The target is a protein of the WXG100 family from Capnocytophaga, a family associated with type VII secretion. Its binding site is almost entirely helical, a stretch of leucines, methionines and aromatic side chains bordered by lysines and glutamate.

Target sequence: MNLDALLEFNKKLIQFKKALYEYSSEINQALNRLERDGWKDEKFSEYKVAFDKYIKLLEPLGQELEQMEKTMQIKWVPFIRKHLENKNLPK

The starting minibinder, 86 residues long: SEERERLEKELRELKEIKAELWEKIQEEDDLEKIEEYQRDVGKALAASIIVEARLRGLSKEEARKIARAEKKRWMSYVEEFFKKLN

Predicted complex (target, then binder):
């Protein structure tokens, strides 16, 4: 078992979850700026509606990634440390 | 409204299923069973995405395409996690 690899996996999971929320926010802000600046034709409105529908569907994935992150800290890190301690017991 | 209420009920039931799976994951010590439970979360996640997409006005076909993609991403995370755990 490799604790360092699991901690790095957890760090990447946190970074992905953060990026998911930040990118959706940035794109929403950009679409709102374009609309404010007069980009209001039918094609733009359709794109904005479609984007809003699709990006919000990533919220269920984010919720389960949050549970996996919690489980990493509560269960897996202690489990692996205990496993490593057992390997280091007198032979 | 009636369709919306039915979909909202399904979403609540799926949330309960996922909560039960996470409780089993916390309590289980058998790594193979834990991996199975985490894959089951992915199946419930896919079902949840379908219901959410329907509530937002997507067709069943569009909803299924999105759900399959997110389920595949979840399964990839589960596979990678248990590979590194070993």
């Amino acid at each position: 078992m490799n604790l360092d690899a699991l901690l790095e996996f957890n760090k990447k999971l946190i970074q992905f979850k953060k990026a998911l929320y930040e990118y959706s926010s940035e794109i929403n802000q950009a679409l709102n700026r374009l609309e404010r600046d007069g980009w209001k034709d039918e094609k733009f409105s359709e794109y904005k509606v479609a984007f809003d529908k699709y990006i919000k569907l990533l919220e269920p994935l984010g919720q389960e990634l949050e549970q996996m992150e919690k489980t990493m800290q509560i269960k897996w890190v202690p489990f692996i440390r205990k496993h490593l301690e057992n390997k280091n017991l007198p032979k | 409204s009636e369709e919306r209420e039915r979909l909202e009920k399904e979403l609540r039931e799926l949330k309960e299923i996922k909560a039960e799976l996470w409780e089993k994951i916390q309590e289980e010590d058998d790594l193979e069973k834990i991996e199975e439970y985490q894959r089951d979360v992915g199946k419930a996640l896919a079902a949840s995405i379908i219901v959410e997409a329907r509530l937002r006005g997507l067709s069943k076909e569009e909803a299924r395409k999105i759900a399959r993609a997110e389920k595949k991403r979840w399964m990839s995370y589960v596979e990678e996690f248990f590979k590194k755990l070993n």

All structures here are computed, and each verdict reflects how a predicted interface scores, with no measured affinity behind it.

The binder meets the site with three helices. The first supplies Lys18, Trp22 and Gln26, which reach the target's Glu64 and Thr71. The second runs from the target's Trp76 past Pro60 to Lys53. The third lays Trp74, Tyr77 and Phe81 against the nonpolar surface around the target's Phe9, Leu65 and Met68. Each design is made from the best so far, the incumbent, and compared with it. Mutations always refer to the binder.

Design 1 combines Lys18Trp with Asp29Glu, and it ranks far worse. In the incumbent, Lys18 of the first helix forms a salt bridge with the target's Glu64, while Asp29, in a loop, only grazes the target's Lys75. The mutant cannot be placed reliably on the target. Exchanging a charge partner for a bulky neutral ring is a plausible cause, though the two mutations are not separated.

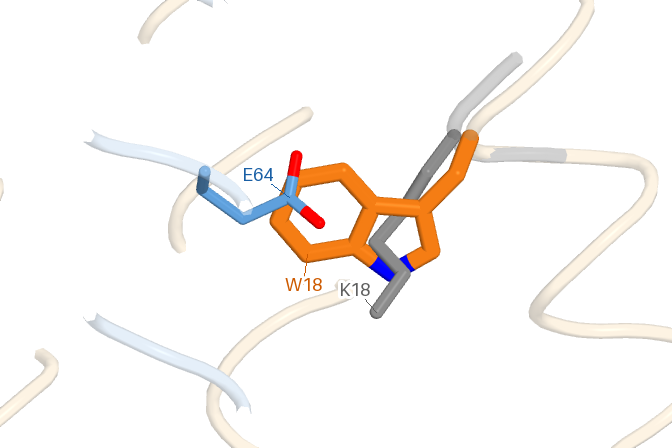
Lys18Trp laid onto the earlier pose beside the target's Glu64, with the old side chain gray, the new one orange and target residues blue. Each close-up shows one of several predicted models, with close polar atoms joined by dashes; some don't hold up in repeat predictions, and the text doesn't count them.

Design 2 carries Gln38Tyr and Trp74Phe, and is expected to be a stronger binder. Gln38, on the second helix, hardly reaches the target's Met68 and Trp76, whereas tyrosine rests against the methionine and hydrogen bonds to the tryptophan. Phe74 keeps the old contacts with the target's Glu64 and Met68 but gives up Leu65. Tyrosine's pairing of a ring with a hydroxyl seems well suited here, although either mutation could contribute. Both pass into the new incumbent.

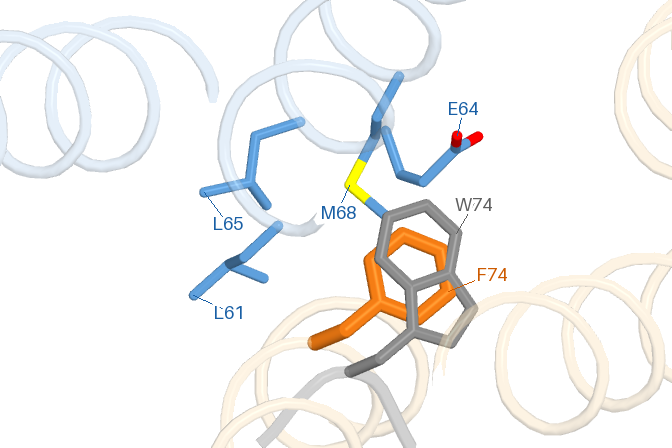
Trp74Phe with the target's Leu61, Glu64, Leu65 and Met68.

In design 3, Ile25Glu accompanies Phe81Asn, and the predicted effect is strongly negative. No dependable complex emerges. Ile25 ordinarily makes a backbone hydrogen bond with the target's Lys75, and Phe81 sits among the target's Met1, Leu6, Phe9, Met72 and Trp76. A small polar amide is probably a poor substitute for a ring in such oily surroundings.

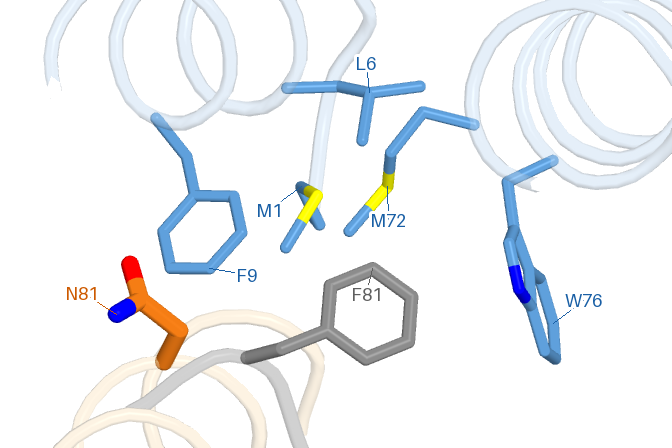
Phe81Asn laid onto the earlier pose, with the target's Met1, Leu6, Phe9, Met72 and Trp76.

With Leu45Phe and Gly57Asp, in design 4, the modelled interaction gets weaker. Phe45, on the second helix, meets the target's Pro60, Leu61 and Glu64 just as leucine does, and Asp57 only brushes the target's Lys53 from a loop. Elsewhere some contacts form and others lapse, including that of the binder's Tyr38 with Met68. The extra bulk finds no new partner and may shift the fit.

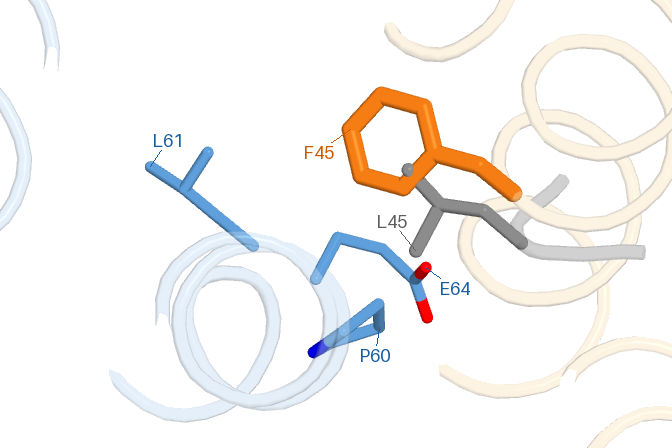
Leu45Phe with the target's Pro60, Leu61 and Glu64.

Design 5 introduces Ala53Leu and Leu58Phe, a pair predicted to be very harmful. Ala53, late in the second helix, lies against the target's Leu57, and the binder's Leu58, in the following loop, touches the target's Lys53. With both enlarged, the binding arrangement becomes uncertain, perhaps because this corner has little spare room.

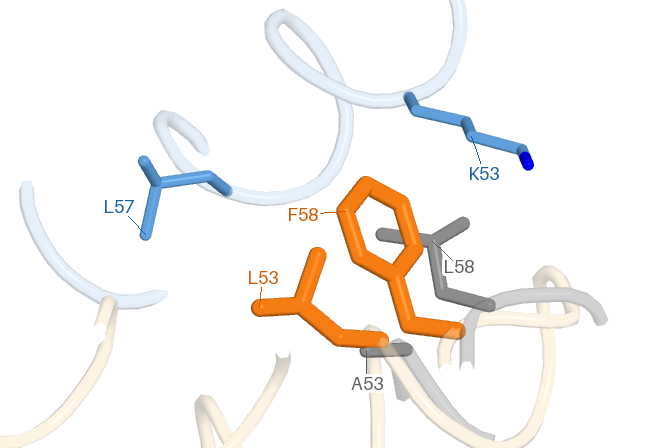
Leu58Phe and Ala53Leu with the target's Lys53 and Leu57.

Design 6 makes Glu80Asp and Phe81Asp on the third helix, and ranks worse. The shorter Asp80 still touches the target's Phe9 but loses glutamate's salt bridge with the target's Lys12. Asp81 retains only Phe9 from the cluster that surrounds phenylalanine. Losing that nonpolar cover and putting a charge in its place is likely to be costly.

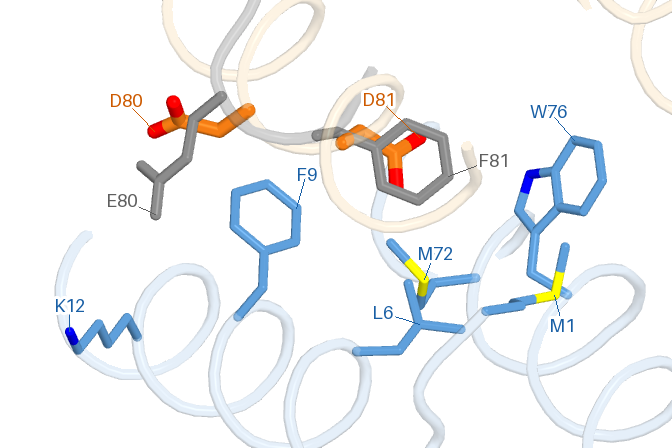
Phe81Asp and Glu80Asp with the target's Met1, Leu6, Phe9, Lys12, Met72 and Trp76.

At the same positions, design 7 has Glu80Lys and Phe81Ser. It is expected to be a much weaker binder, and the model finds no convincing placement for it. Lysine would bring a like charge toward the target's Lys12, and serine would leave most of the space occupied by Phe81 empty. Either could account for the result.

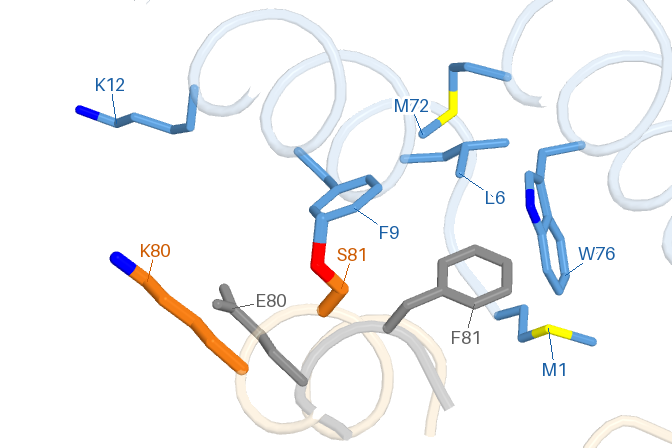
Phe81Ser and Glu80Lys with the target's Met1, Leu6, Phe9, Lys12, Met72 and Trp76.

For design 8, which joins Lys18Phe to Phe74Leu, the predicted effect is sharply negative. Phenylalanine cannot reproduce the salt bridge from Lys18 to the target's Glu64, and leucine removes the flat ring lying against Glu64 and Met68. The complex is too uncertain to show new contacts, so neither loss can be singled out.

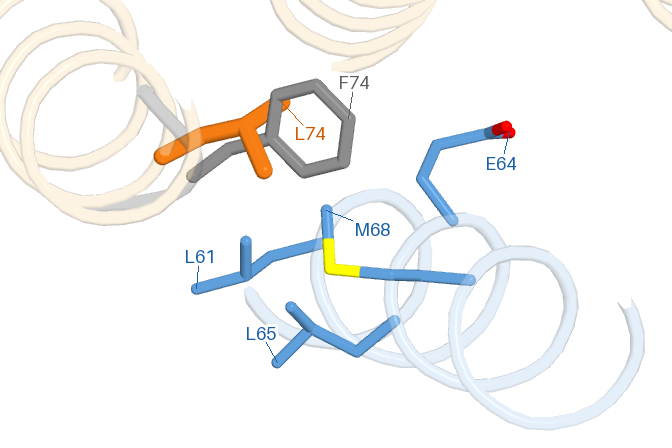
Phe74Leu laid onto the earlier pose, with the target's Leu61, Glu64, Leu65 and Met68.

Design 9 pairs Ile25Gln with Ile66Leu and ranks far worse, with no trustworthy binding geometry. Ile25 engages the target's Lys75 through a backbone hydrogen bond, which glutamine could in principle keep. Ile66, on the third helix, lies at the end of the site near the target's Leu57, and leucine is an equally nonpolar isomer. The contacts do not explain so large a decline.

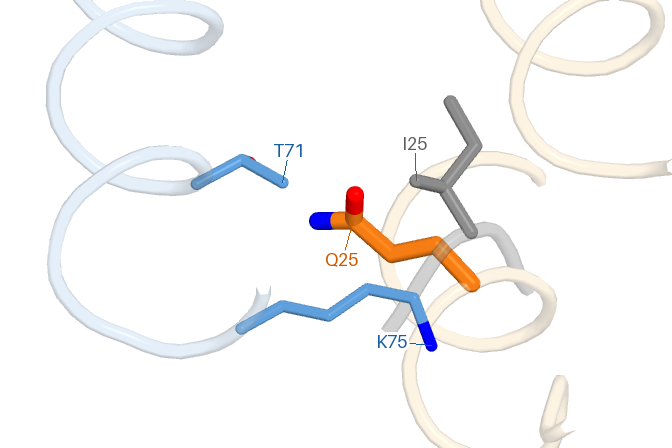
Ile25Gln laid onto the earlier pose, with the target's Thr71 and Lys75.

Gln26Arg and Glu70Ser, in design 10, are together predicted to be harmless. Arg26 preserves the hydrogen bonds with the target's Thr71 and Lys75 and adds one to Gln67. Ser70, on the third helix, keeps the target's Leu61 but no longer reaches the target's Leu58. Gain and loss may cancel, or both may be minor. The incumbent stays.

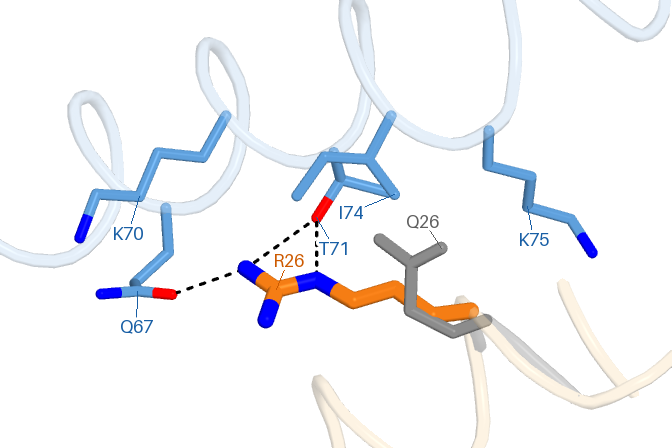
Gln26Arg with the target's Gln67, Lys70, Thr71, Ile74 and Lys75.

In design 11, with Arg56Glu and Tyr77Phe, the modelled interaction gets stronger. Arg56, at the end of the second helix, lies against the target's Lys56 and Leu57, placing positive charge beside positive charge. Glutamate instead forms a salt bridge with that lysine and a backbone hydrogen bond with the target's Lys53. Phe77 keeps all of tyrosine's partners, the target's Phe9, Leu13, Phe16, Leu65 and Met68, without bringing a hydroxyl among them. Both changes make chemical sense, and their shares are unknown. This design becomes the incumbent.

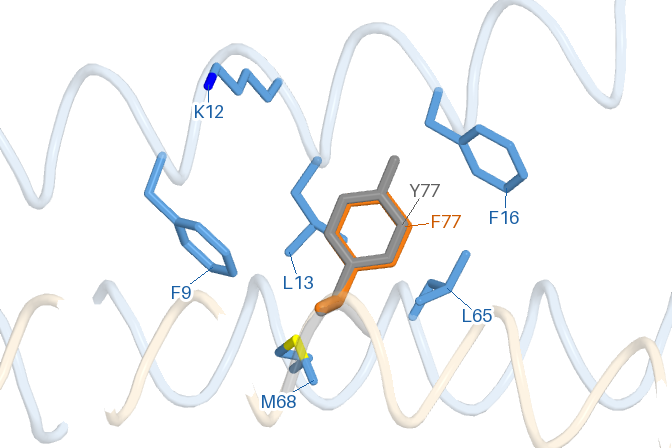
Tyr77Phe with the target's Phe9, Lys12, Leu13, Phe16, Leu65 and Met68.

Design 12 contains Trp22Thr and Phe81Ile, and is expected to bind much more weakly. Trp22 hydrogen bonds to the target's Glu64 and covers Gln67, Met68 and Thr71, whereas threonine scarcely reaches Gln67. Ile81 keeps the target's Phe9 but loses Leu6, Met72 and Trp76. The hydrogen bond from the binder's Tyr38 also disappears. Shrinking both aromatic residues appears to loosen a broad area.

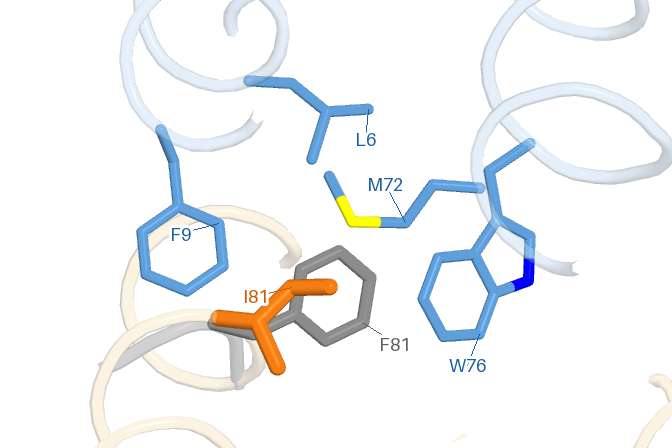
Phe81Ile with the target's Leu6, Phe9, Met72 and Trp76.

Design 13, with Val41Ala and Glu80Asp, ranks about level with the incumbent and does not replace it. Ala41, on the second helix, largely withdraws from the target's Glu64, and Asp80 again keeps the target's Phe9 while losing the salt bridge to Lys12. That bridge therefore seems dispensable, which points to Phe81Asp as the likelier problem in design 6.

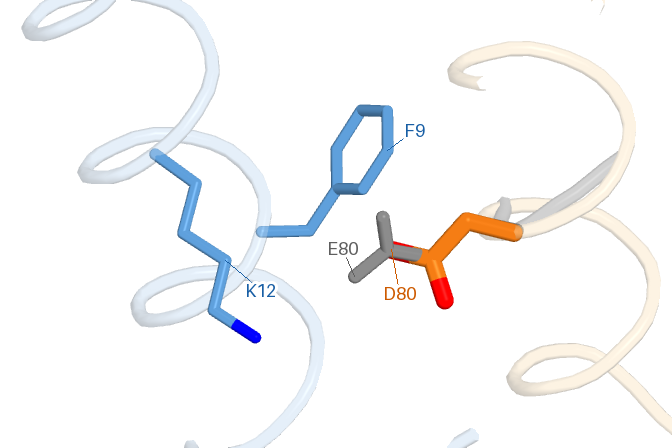
Glu80Asp with the target's Phe9 and Lys12.

Ala53Pro and Phe77Trp make up design 14, where the predicted effect is heavily negative and the binder's position is unresolved. Proline may distort the second helix where Ala53 meets the target's Leu57. Tryptophan may be too large for the space among the target's Phe9, Leu13, Phe16, Leu65 and Met68, which accommodates phenylalanine or tyrosine.

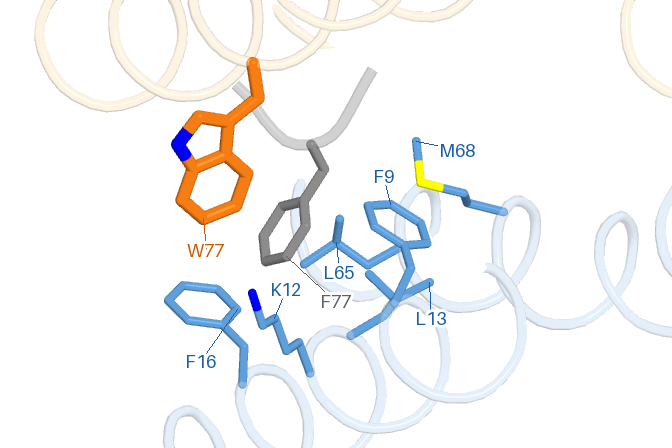
Phe77Trp laid onto the earlier pose, with the target's Phe9, Lys12, Leu13, Phe16, Leu65 and Met68.

Design 15 brings together Glu70Phe and Phe81Leu, and is expected to be a weaker binder. Phe70 extends glutamate's contacts with the target's Leu58 and Leu61 to Tyr54 and Leu57. Leu81, however, keeps only the target's Phe9, as isoleucine does. This suggests that position 81 needs the shape and reach of a ring as well as nonpolar character.

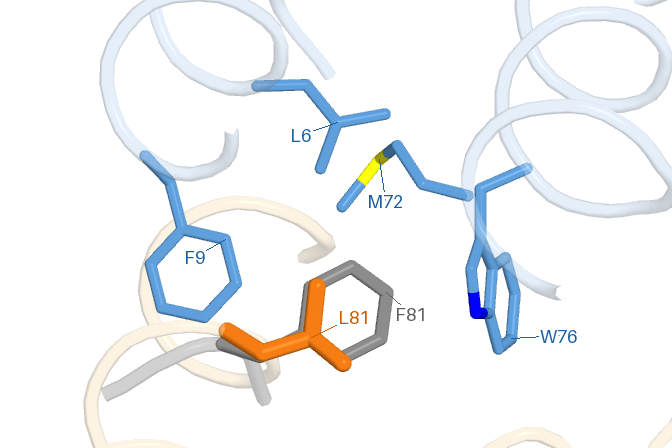
Phe81Leu with the target's Leu6, Phe9, Met72 and Trp76.

With Lys18Pro and Phe77His, design 16 ranks worse. Pro18 still touches the target's Glu64 but offers no salt bridge, and it may strain the first helix. His77 retains the target's Leu13, Phe16, Leu65 and Met68 but loses Phe9. A smaller, more polar ring is probably a poorer match for this patch.

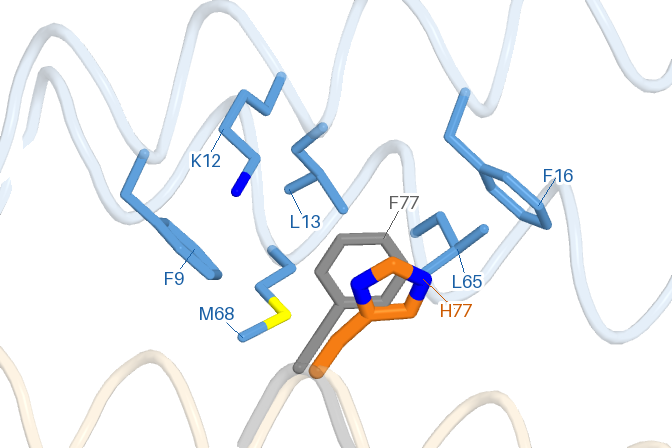
Phe77His with the target's Phe9, Lys12, Leu13, Phe16, Leu65 and Met68.

In design 17, Glu52Ala comes with Phe74Asn, and the modelled interaction gets far weaker. Position 52, on the second helix, only skims the target with either side chain. Asn74 makes no lasting contact where phenylalanine meets the target's Glu64 and Met68, and the binder's Tyr38, Val41 and Ile49 also lose contacts. The ring may help to seat the second helix as well as the third.

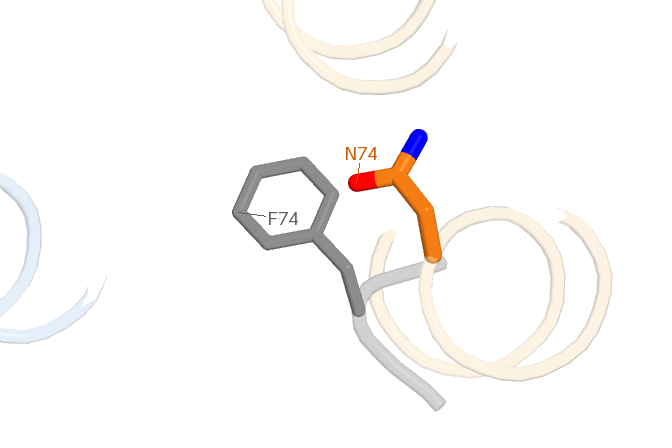
Phe74Asn with the old binder laid onto the new pose, and no target residue near enough to be drawn.

The mutations of design 18, Glu56Pro and Leu58Lys, are jointly predicted to be harmful. Pro56 still touches the target's Lys53 but loses both the hydrogen bond to it and the salt bridge to the target's Lys56. The binder's Lys58 settles against the target's Leu57, which leucine only grazes. Removing an acid and adding a base presumably works against this lysine-bearing edge.

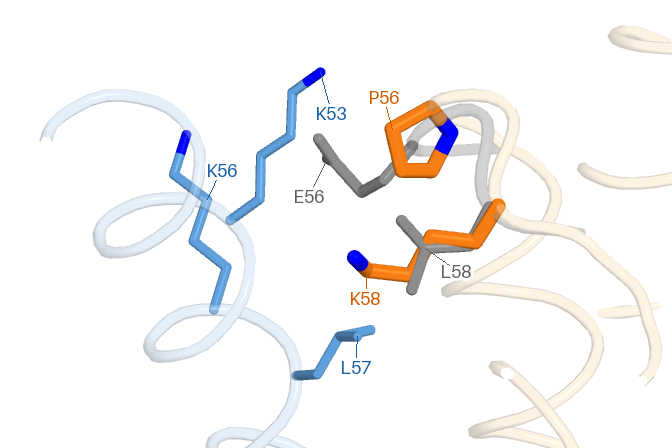
Glu56Pro and Leu58Lys with the target's Lys53, Lys56 and Leu57.

Design 19 combines Ile25Glu and Glu70Val, and the predicted effect is negative. Glu25 keeps the backbone hydrogen bond with the target's Lys75 and adds a salt bridge to it and a hydrogen bond to Trp76. Val70 retains the target's Leu61 but loses the target's Leu58, as serine does in design 10. The binder's Trp22, Gln26 and Arg73 each give up a contact. The new polar bonds may not repay these disturbances, but the cause is unclear.

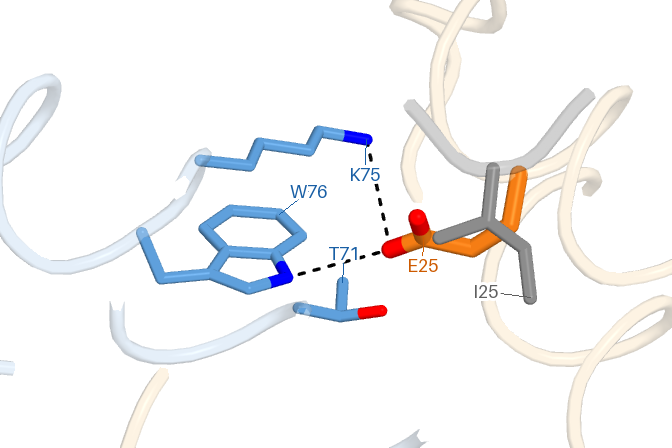
Ile25Glu with the target's Thr71, Lys75 and Trp76.

The best design overall is design 11, which carries Gln38Tyr, Arg56Glu, Trp74Phe and Tyr77Phe. It ranks far better than the start, and its interface is predicted with confidence.

Final sequence: SEERERLEKELRELKEIKAELWEKIQEEDDLEKIEEYYRDVGKALAASIIVEARLEGLSKEEARKIARAEKKRFMSFVEEFFKKLN

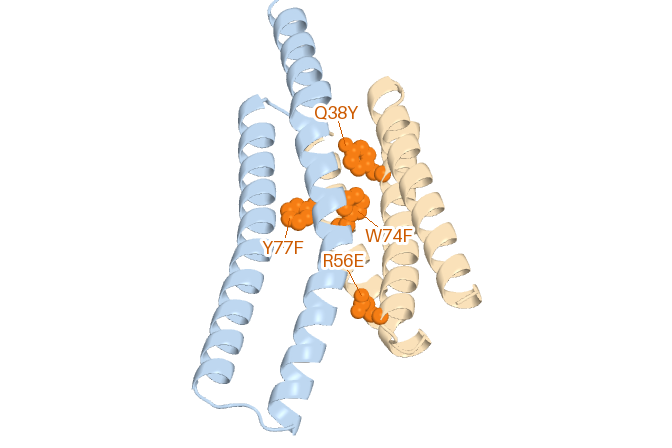
The whole final complex, with the target pale blue, the binder pale orange and side chains that differ from the start as orange spheres.

Since every mutation is tested with a partner, the preferences of single positions remain inferences. The predictions favor an aromatic core on the binder's third helix: Phe74 against the target's Glu64 and Met68, Phe77 among Phe9, Leu13, Phe16 and Leu65, and Phe81 among Leu6, Phe9, Met72 and Trp76. Every design that replaces Phe81 ranks worse, even with another nonpolar residue. The binder's Trp22 and Tyr38 extend this core with rings that also hydrogen bond, to the target's Glu64 and Trp76 respectively.

Around the core, the predictions favor complementary charge, with the binder's Lys18 facing the target's Glu64 and its Glu56 facing the target's Lys56. They also favor keeping Ile25, Leu45 and the small Ala53, while binder positions 26, 41, 70 and 80 appear to tolerate some change. They disfavor smaller or more polar replacements for the core phenylalanines, tryptophan at position 77, extra bulk around positions 53 and 58, and proline in the contacting helices.